Side-chain changes in a minibinder against a bacterial winged helix-turn-helix regulator

The starting design was a 63-residue minibinder that rested two helices against its target, a bacterial winged helix-turn-helix transcriptional regulator. All structures and binding outcomes described here were computed, not measured.

Target sequence: MASALPADEVETLAQTFKALADETRLKILWALEKREMCVCDLAAMLGLTESAVSHQLRLLRNLQLVSNRRNGVVLYYRLTDNHVSQLINITLEHLRD

Starting design: SEELERVKEELREQEELAKAYDAKLDYKEENGIKVPFEQYYADIQMWDQVAALLARVRELEAQ

Folding the sequences together gives this model.
């Protein structure tokens, strides 16, 4: 028989959807779907300070929604995998029906 | 003006608190201590307060 979703998974899922319920974070995730970007590129594109973007990325990274890699002194961010992209796109598909 | 200097001091104090909070999170992450996700939201909110105070300073300076 199906069992209840374990409490730690319920908590993580809720925090993930809470993170997605923010316009700035959605814009960051959408930008990163298209290509890897550094904090300065994201800040310039979104009209935000690098500090504001960096703290949003910290939250997203700790939820495993984005990952980074170092190239010299610069950190480049990307979506951790294509599941985040799929979630955003399937939600958009539903809303556009 | 007295209002401008008061808001500048408040900005400095809030920025120090936000930086101290960042340092606490950095320490936990570096030492493998689990960080409740609510603390990352609190961190963002502290920096939003800093941004609001900075915007107020810029507004007063433009007068």
């Amino acid at each position: 028989m199906a069992s209840a979703l374990p409490a730690d998974e319920v908590e993580t899922l809720a925090q993930t959807f809470k993170a997605l319920a923010d316009e700035t974070r959605l814009k960051i995730l959408w930008a990163l779907e298209k290509r890897e970007m550094c904090v300065c590129d994201l800040a310039a594109m979104l009209g935000l300070t690098e500090s504001a973007v960096s703290h949003q990325l910290r939250l997203l990274r700790n939820l495993q929604l984005v990952s980074n890699r170092r190239n010299g002194v610069v950190l480049y961010y990307r979506l951790t995998d294509n599941h985040v992209s799929q979630l955003i796109n399937i939600t958009l598909e539903h809303l556009r029906d | 003006s007295e209002e401008l200097e008061r808001v500048k001091e408040e900005l400095r104090e809030q920025e120090e608190l936000a930086k101290a909070y960042d340092a606490k999170l950095d320490y936990k992450e570096e030492n493998g201590i689990k960080v409740p996700f609510e603390q990352y939201y609190a961190d963002i909110q502290m920096w939003d307060q800093v941004a609001a105070l900075l915007a107020r300073v810029r507004e007063l300076e433009a007068q």

On the binder's first helix, Asp22, Asp26 and Glu29 formed salt bridges with target Arg58, and Leu25 lay against it. On the second, Phe37, Tyr40, Tyr41, Ile44 and Trp47 covered a helical surface that included target Gln15, Lys18, His55, Leu59 and Leu63. Each step mutated one binder residue in the parent sequence, meaning the best design up to that point.

Step 1. Tyr41Trp left predicted affinity essentially unchanged. The tyrosine had touched target Lys18 and Leu59 and hydrogen-bonded to the backbone of Ala19. Tryptophan bonded to target Gln15 instead and added packing against Ala19 and Arg25, but the broader contact brought no evident benefit, and the parent sequence stood.

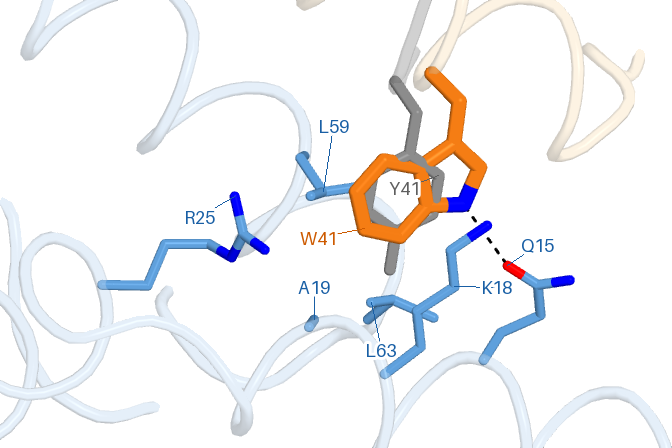
Tyr41Trp, with the old side chain in gray, the new one in orange, and target residues including Gln15, Lys18 and Leu59 in blue. In every panel, a dashed line is a polar contact in that particular model; some don't hold up in repeat predictions, and the text doesn't count them.

Step 2. With Asp43Gln, the design was about as likely to bind, by the model. The aspartate's salt bridge to target Arg58 gave way to packing against His55. Binder Phe37 gained target Lys18, while binder Asp22 and Leu25 lost contacts with Arg58, and Tyr40 its hydrogen bond to target Asn62. The bridge appeared dispensable, but the mutation was not kept.

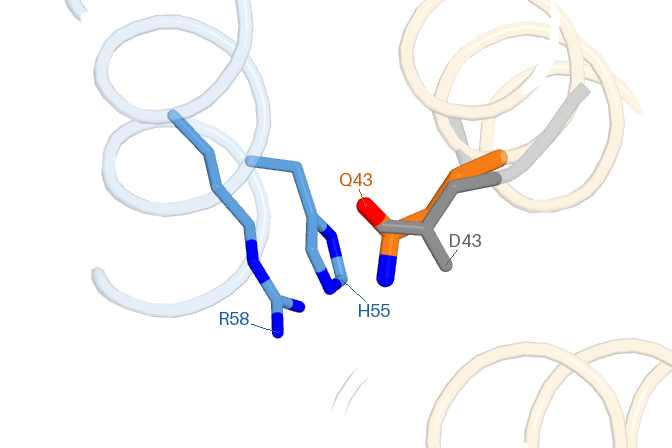
Asp43Gln beside target His55 and Arg58.

Step 3. Tyr41Leu raised predicted affinity and entered the parent sequence. Leucine gave up the backbone hydrogen bond and, of the tyrosine's partners, retained only target Leu59, while binder Phe37 now reached target Lys18. A smaller hydrophobic side chain may have let the neighbouring ring settle more closely.

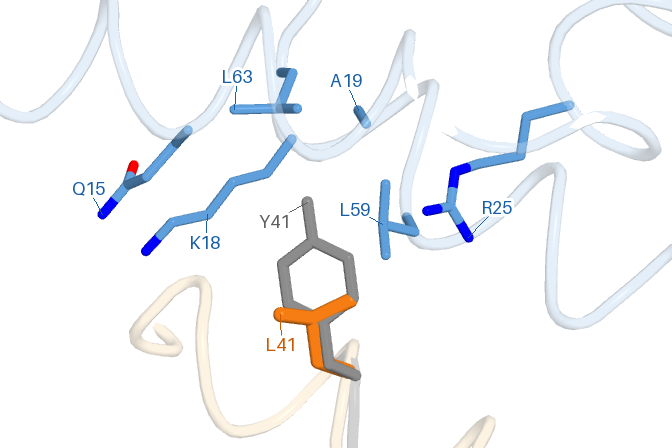
Tyr41Leu among target Lys18, Ala19 and Leu59.

Step 4. Predicted affinity fell sharply with Leu25Lys, which was discarded. Leucine had lain against target Arg58, whereas the variant could not be placed reliably on the target. A positive charge beside the arginine was probably repulsive.

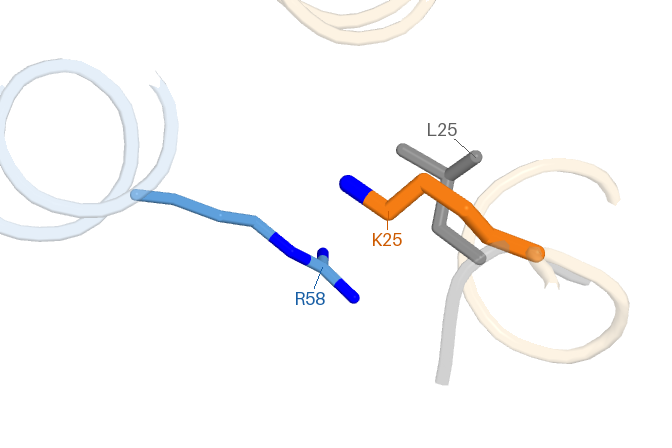
Leu25Lys overlaid on the parent's pose, with target Arg58.

Step 5. Ile44Phe made the design far less likely to bind, by the model, and was rejected. Isoleucine had fitted against target His55, Gln56 and Leu59. No dependable binding arrangement emerged with phenylalanine, suggesting that this central position lacked room for a ring.

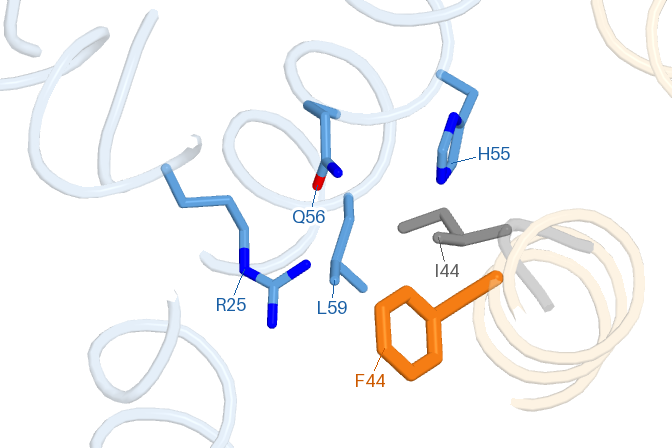
Ile44Phe near target His55, Gln56 and Leu59.

Step 6. Glu29Asp caused a large fall in predicted affinity and was dropped. Glutamate had formed a salt bridge with target Arg58, and the variant's position on the target was uncertain. Aspartate keeps the charge but is one carbon shorter and less favourable in a helix, so reach or helix stability may have suffered.

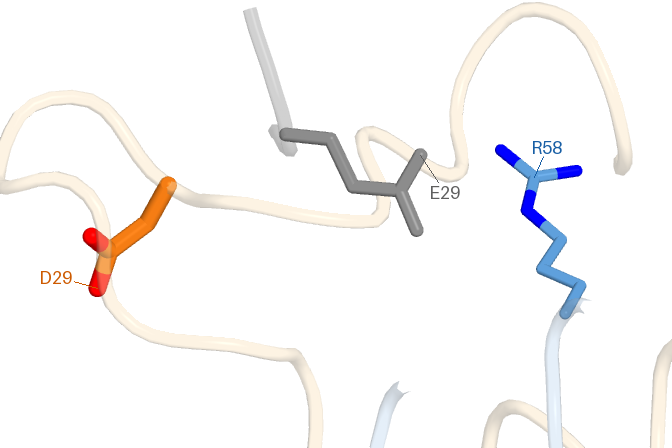
Glu29Asp overlaid on the parent's pose, with target Arg58.

Step 7. Glu29Ile also lowered predicted affinity, though less severely, and glutamate stayed. Isoleucine replaced the salt bridge with packing against target Arg58. Nonpolar contact apparently compensated in part, but a long acidic side chain suited the site best.

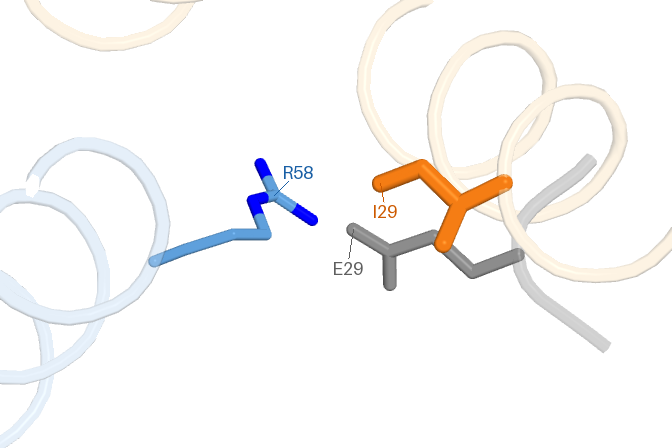
Glu29Ile next to target Arg58.

Step 8. Predicted affinity rose with Asp22Ala, which was carried forward. The binder's aspartate had hydrogen-bonded to target His55 and paired with Arg58, whereas alanine only grazed them. Binder Asp43 now packed against His55 and hydrogen-bonded to it, and Trp47 reached target Ser51, although Leu41 drew away from Leu59. Removing one of several acids around Arg58 may have eased charge crowding.

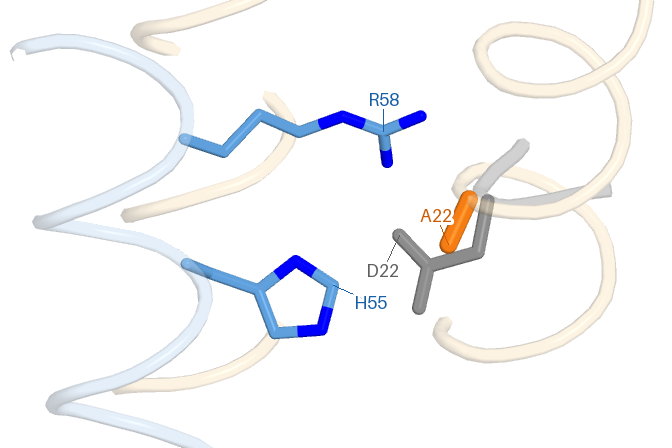
Asp22Ala facing target His55 and Arg58.

Step 9. Asp48Leu lowered predicted affinity steeply and was not retained. Both side chains made only marginal contact with target Ala52 and Gln56. The leucine thus found no real packing partner, but the contacts did not explain so large a loss.

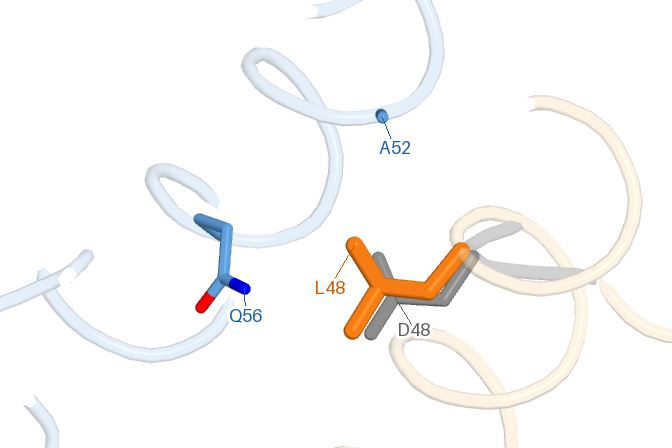
Asp48Leu near target Ala52 and Gln56.

Step 10. Ile44Ala was more likely to bind, by the model, and became the parent sequence. Alanine shed the packing against target His55 and Gln56, kept Leu59, and hydrogen-bonded to Gln56 through its backbone. Binder Trp47 gained target Ala52, and binder Asp48 formed a salt bridge with target Arg25 while nearing the like-charged target Asp22. Binder Tyr40 lost its hydrogen bond to target Asn62. Together with the phenylalanine result, this suggested that less bulk let the helix sit closer.

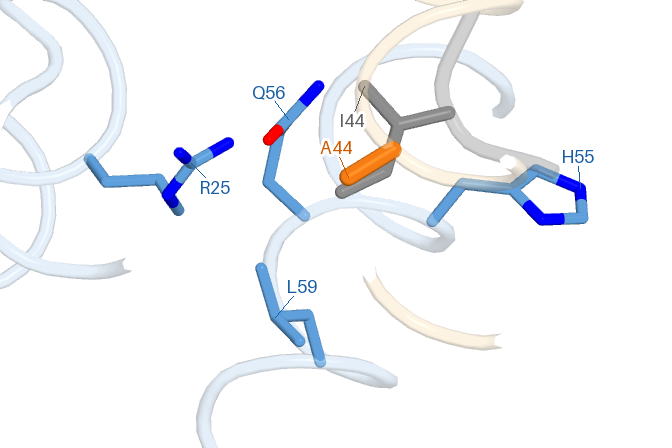
Ile44Ala with target Arg25, His55, Gln56 and Leu59.

Step 11. Leu25Val reduced predicted affinity, so leucine remained. The shorter valine scarcely reached target Arg58, and binder Phe37 and Asp48 lost their respective contacts with target Lys18 and Arg25. Leucine's length seemed to help seat the wider interface.

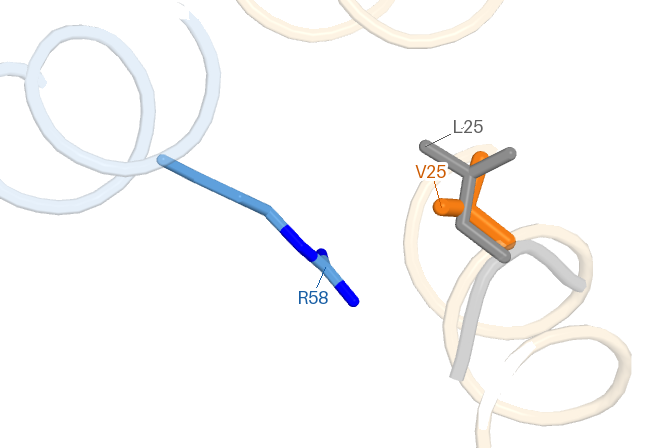
Leu25Val beside target Arg58.

Step 12. After Phe37Tyr, the design was much less likely to bind, by the model, and the mutation was set aside. Phenylalanine had nestled among target Gln15, Lys18, Leu59 and Leu63, but tyrosine yielded no trustworthy complex. Its hydroxyl may have been too bulky or too polar for that site.

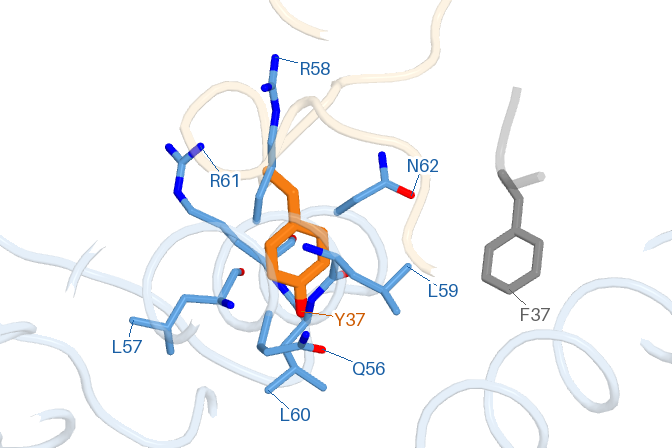
Phe37Tyr overlaid on the parent's pose, with target Arg58, Leu59 and Asn62.

Step 13. Phe37Ser likewise brought a steep fall in predicted affinity and was rejected. Again the binder could not be positioned with confidence. A small polar serine presumably could not replace the ring's hydrophobic cover over target Leu59 and Leu63.

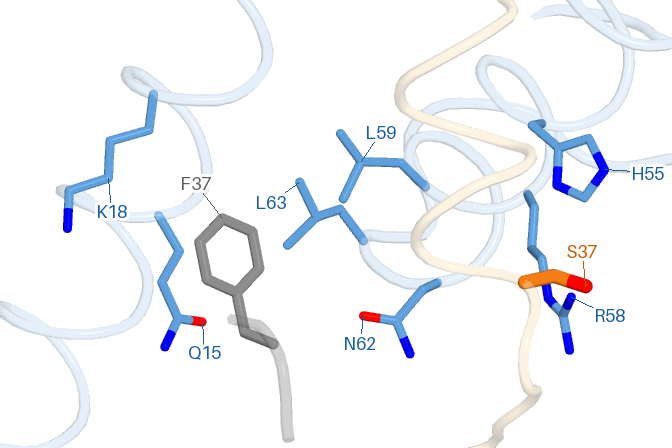
Phe37Ser overlaid on the parent's pose, with target Gln15, Lys18, Leu59 and Leu63.

Step 14. Asp48Leu, applied to the current parent sequence, raised predicted affinity and was adopted. The aspartate had bonded to target Arg25 and Gln56 but sat near the negative charge of target Asp22. Leucine removed that conflict and packed against target Thr24 and Gln56. Binder Ala44 gained packing on Gln56, while Trp47 lost target Ala52. The parent differed from that of step 9 only by Ile44Ala, which had probably brought position 48 within reach of the target.

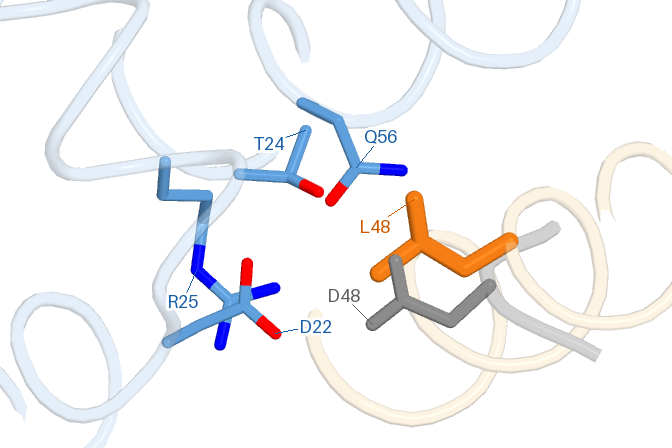
Asp48Leu among target Asp22, Thr24, Arg25 and Gln56.

Step 15. Predicted affinity declined with Leu48Ala, and leucine was retained. Alanine lost target Thr24 and only brushed Gln56, and a new salt bridge from binder Glu38 to target Lys18 did not compensate. Leucine therefore seemed to contribute packing beyond simply removing a charge.

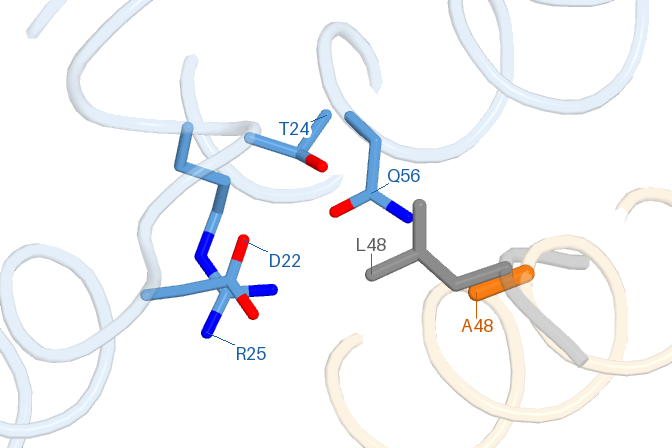
Leu48Ala near target Thr24 and Gln56.

Step 16. Tyr40His was less likely to bind, by the model, and was not kept. Tyrosine had spanned target Arg58, Leu59 and Asn62. Histidine touched only Asn62, albeit with a hydrogen bond, and binder Ala44 lost its packing on target Gln56. Broad aromatic coverage apparently mattered more than that bond.

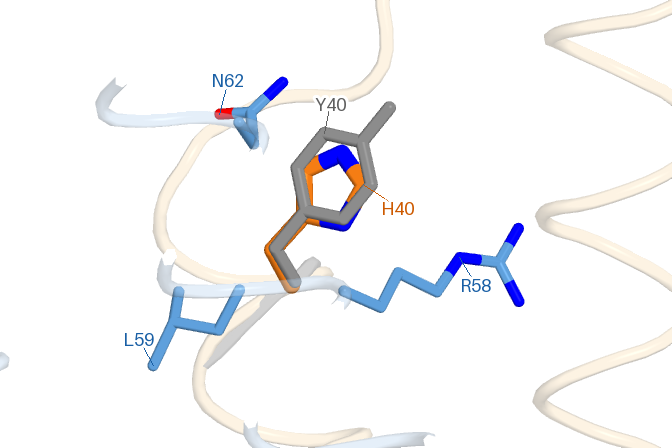
Tyr40His with target Arg58, Leu59 and Asn62.

Step 17. Leu41Ala produced a large drop in predicted affinity and was discarded. Leucine had been only lightly in contact with target Arg25 and Leu59, yet the variant had no reliable placement. Those slight contacts did not account for the loss; leucine may have supported neighbouring binder side chains.

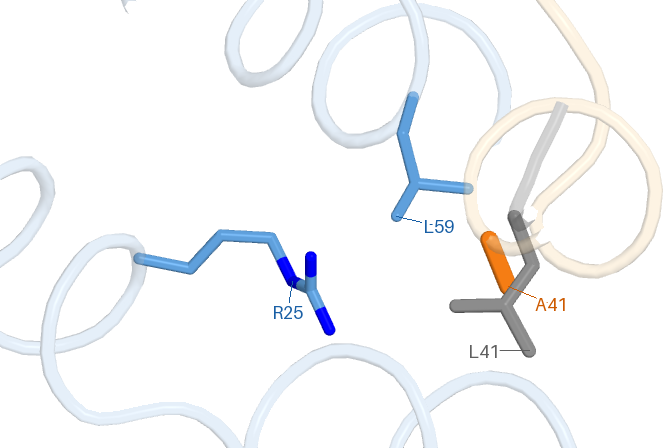
Leu41Ala overlaid on the parent's pose, with target Arg25 and Leu59.

Step 18. Leu48Phe lowered predicted affinity, leaving the parent sequence in place. The ring kept contact with target Thr24 and Gln56 and extended to target Asp22. Pressing a larger nonpolar group against that carboxylate may have been unfavourable.

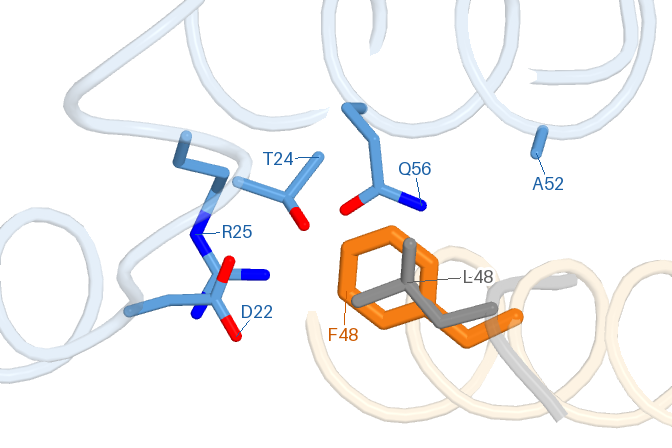
Leu48Phe among target Asp22, Thr24 and Gln56.

The best design overall was the one reached in step 14, Asp22Ala+Tyr41Leu+Ile44Ala+Asp48Leu. Its interface was modelled with confidence, and its predicted affinity was far higher than that of the starting design.

Final design: SEELERVKEELREQEELAKAYAAKLDYKEENGIKVPFEQYLADAQMWLQVAALLARVRELEAQ

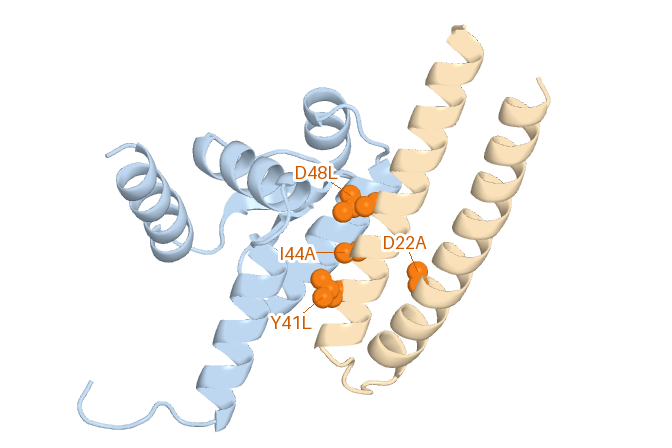
The whole final complex, with the target in pale blue, the binder in pale orange, and side chains that differ from the start as orange spheres.

Against this target, the predictions favoured a closely fitted, largely hydrophobic second helix. Binder position 37 called for phenylalanine against target Leu59 and Leu63, and position 40 for a broad ring across target Arg58, Leu59 and Asn62. Leucine did best at 41, and alanine at 44. Leucine at 48 packed well against target Thr24 and Gln56, but helped only once position 44 was small. Binder Asp43 and Trp47 engaged target His55, although the aspartate had proved replaceable in the starting design and the tryptophan was never varied.

On the first helix, the predictions favoured surrounding target Arg58 with leucine at binder position 25 and glutamate at 29, alongside the untested Asp26, with alanine preferred to another acid at 22. They argued against a positive charge at 25, shorter side chains at 25 or 29, polar groups at 37, alanine at 41, and a ring at 44 or 48.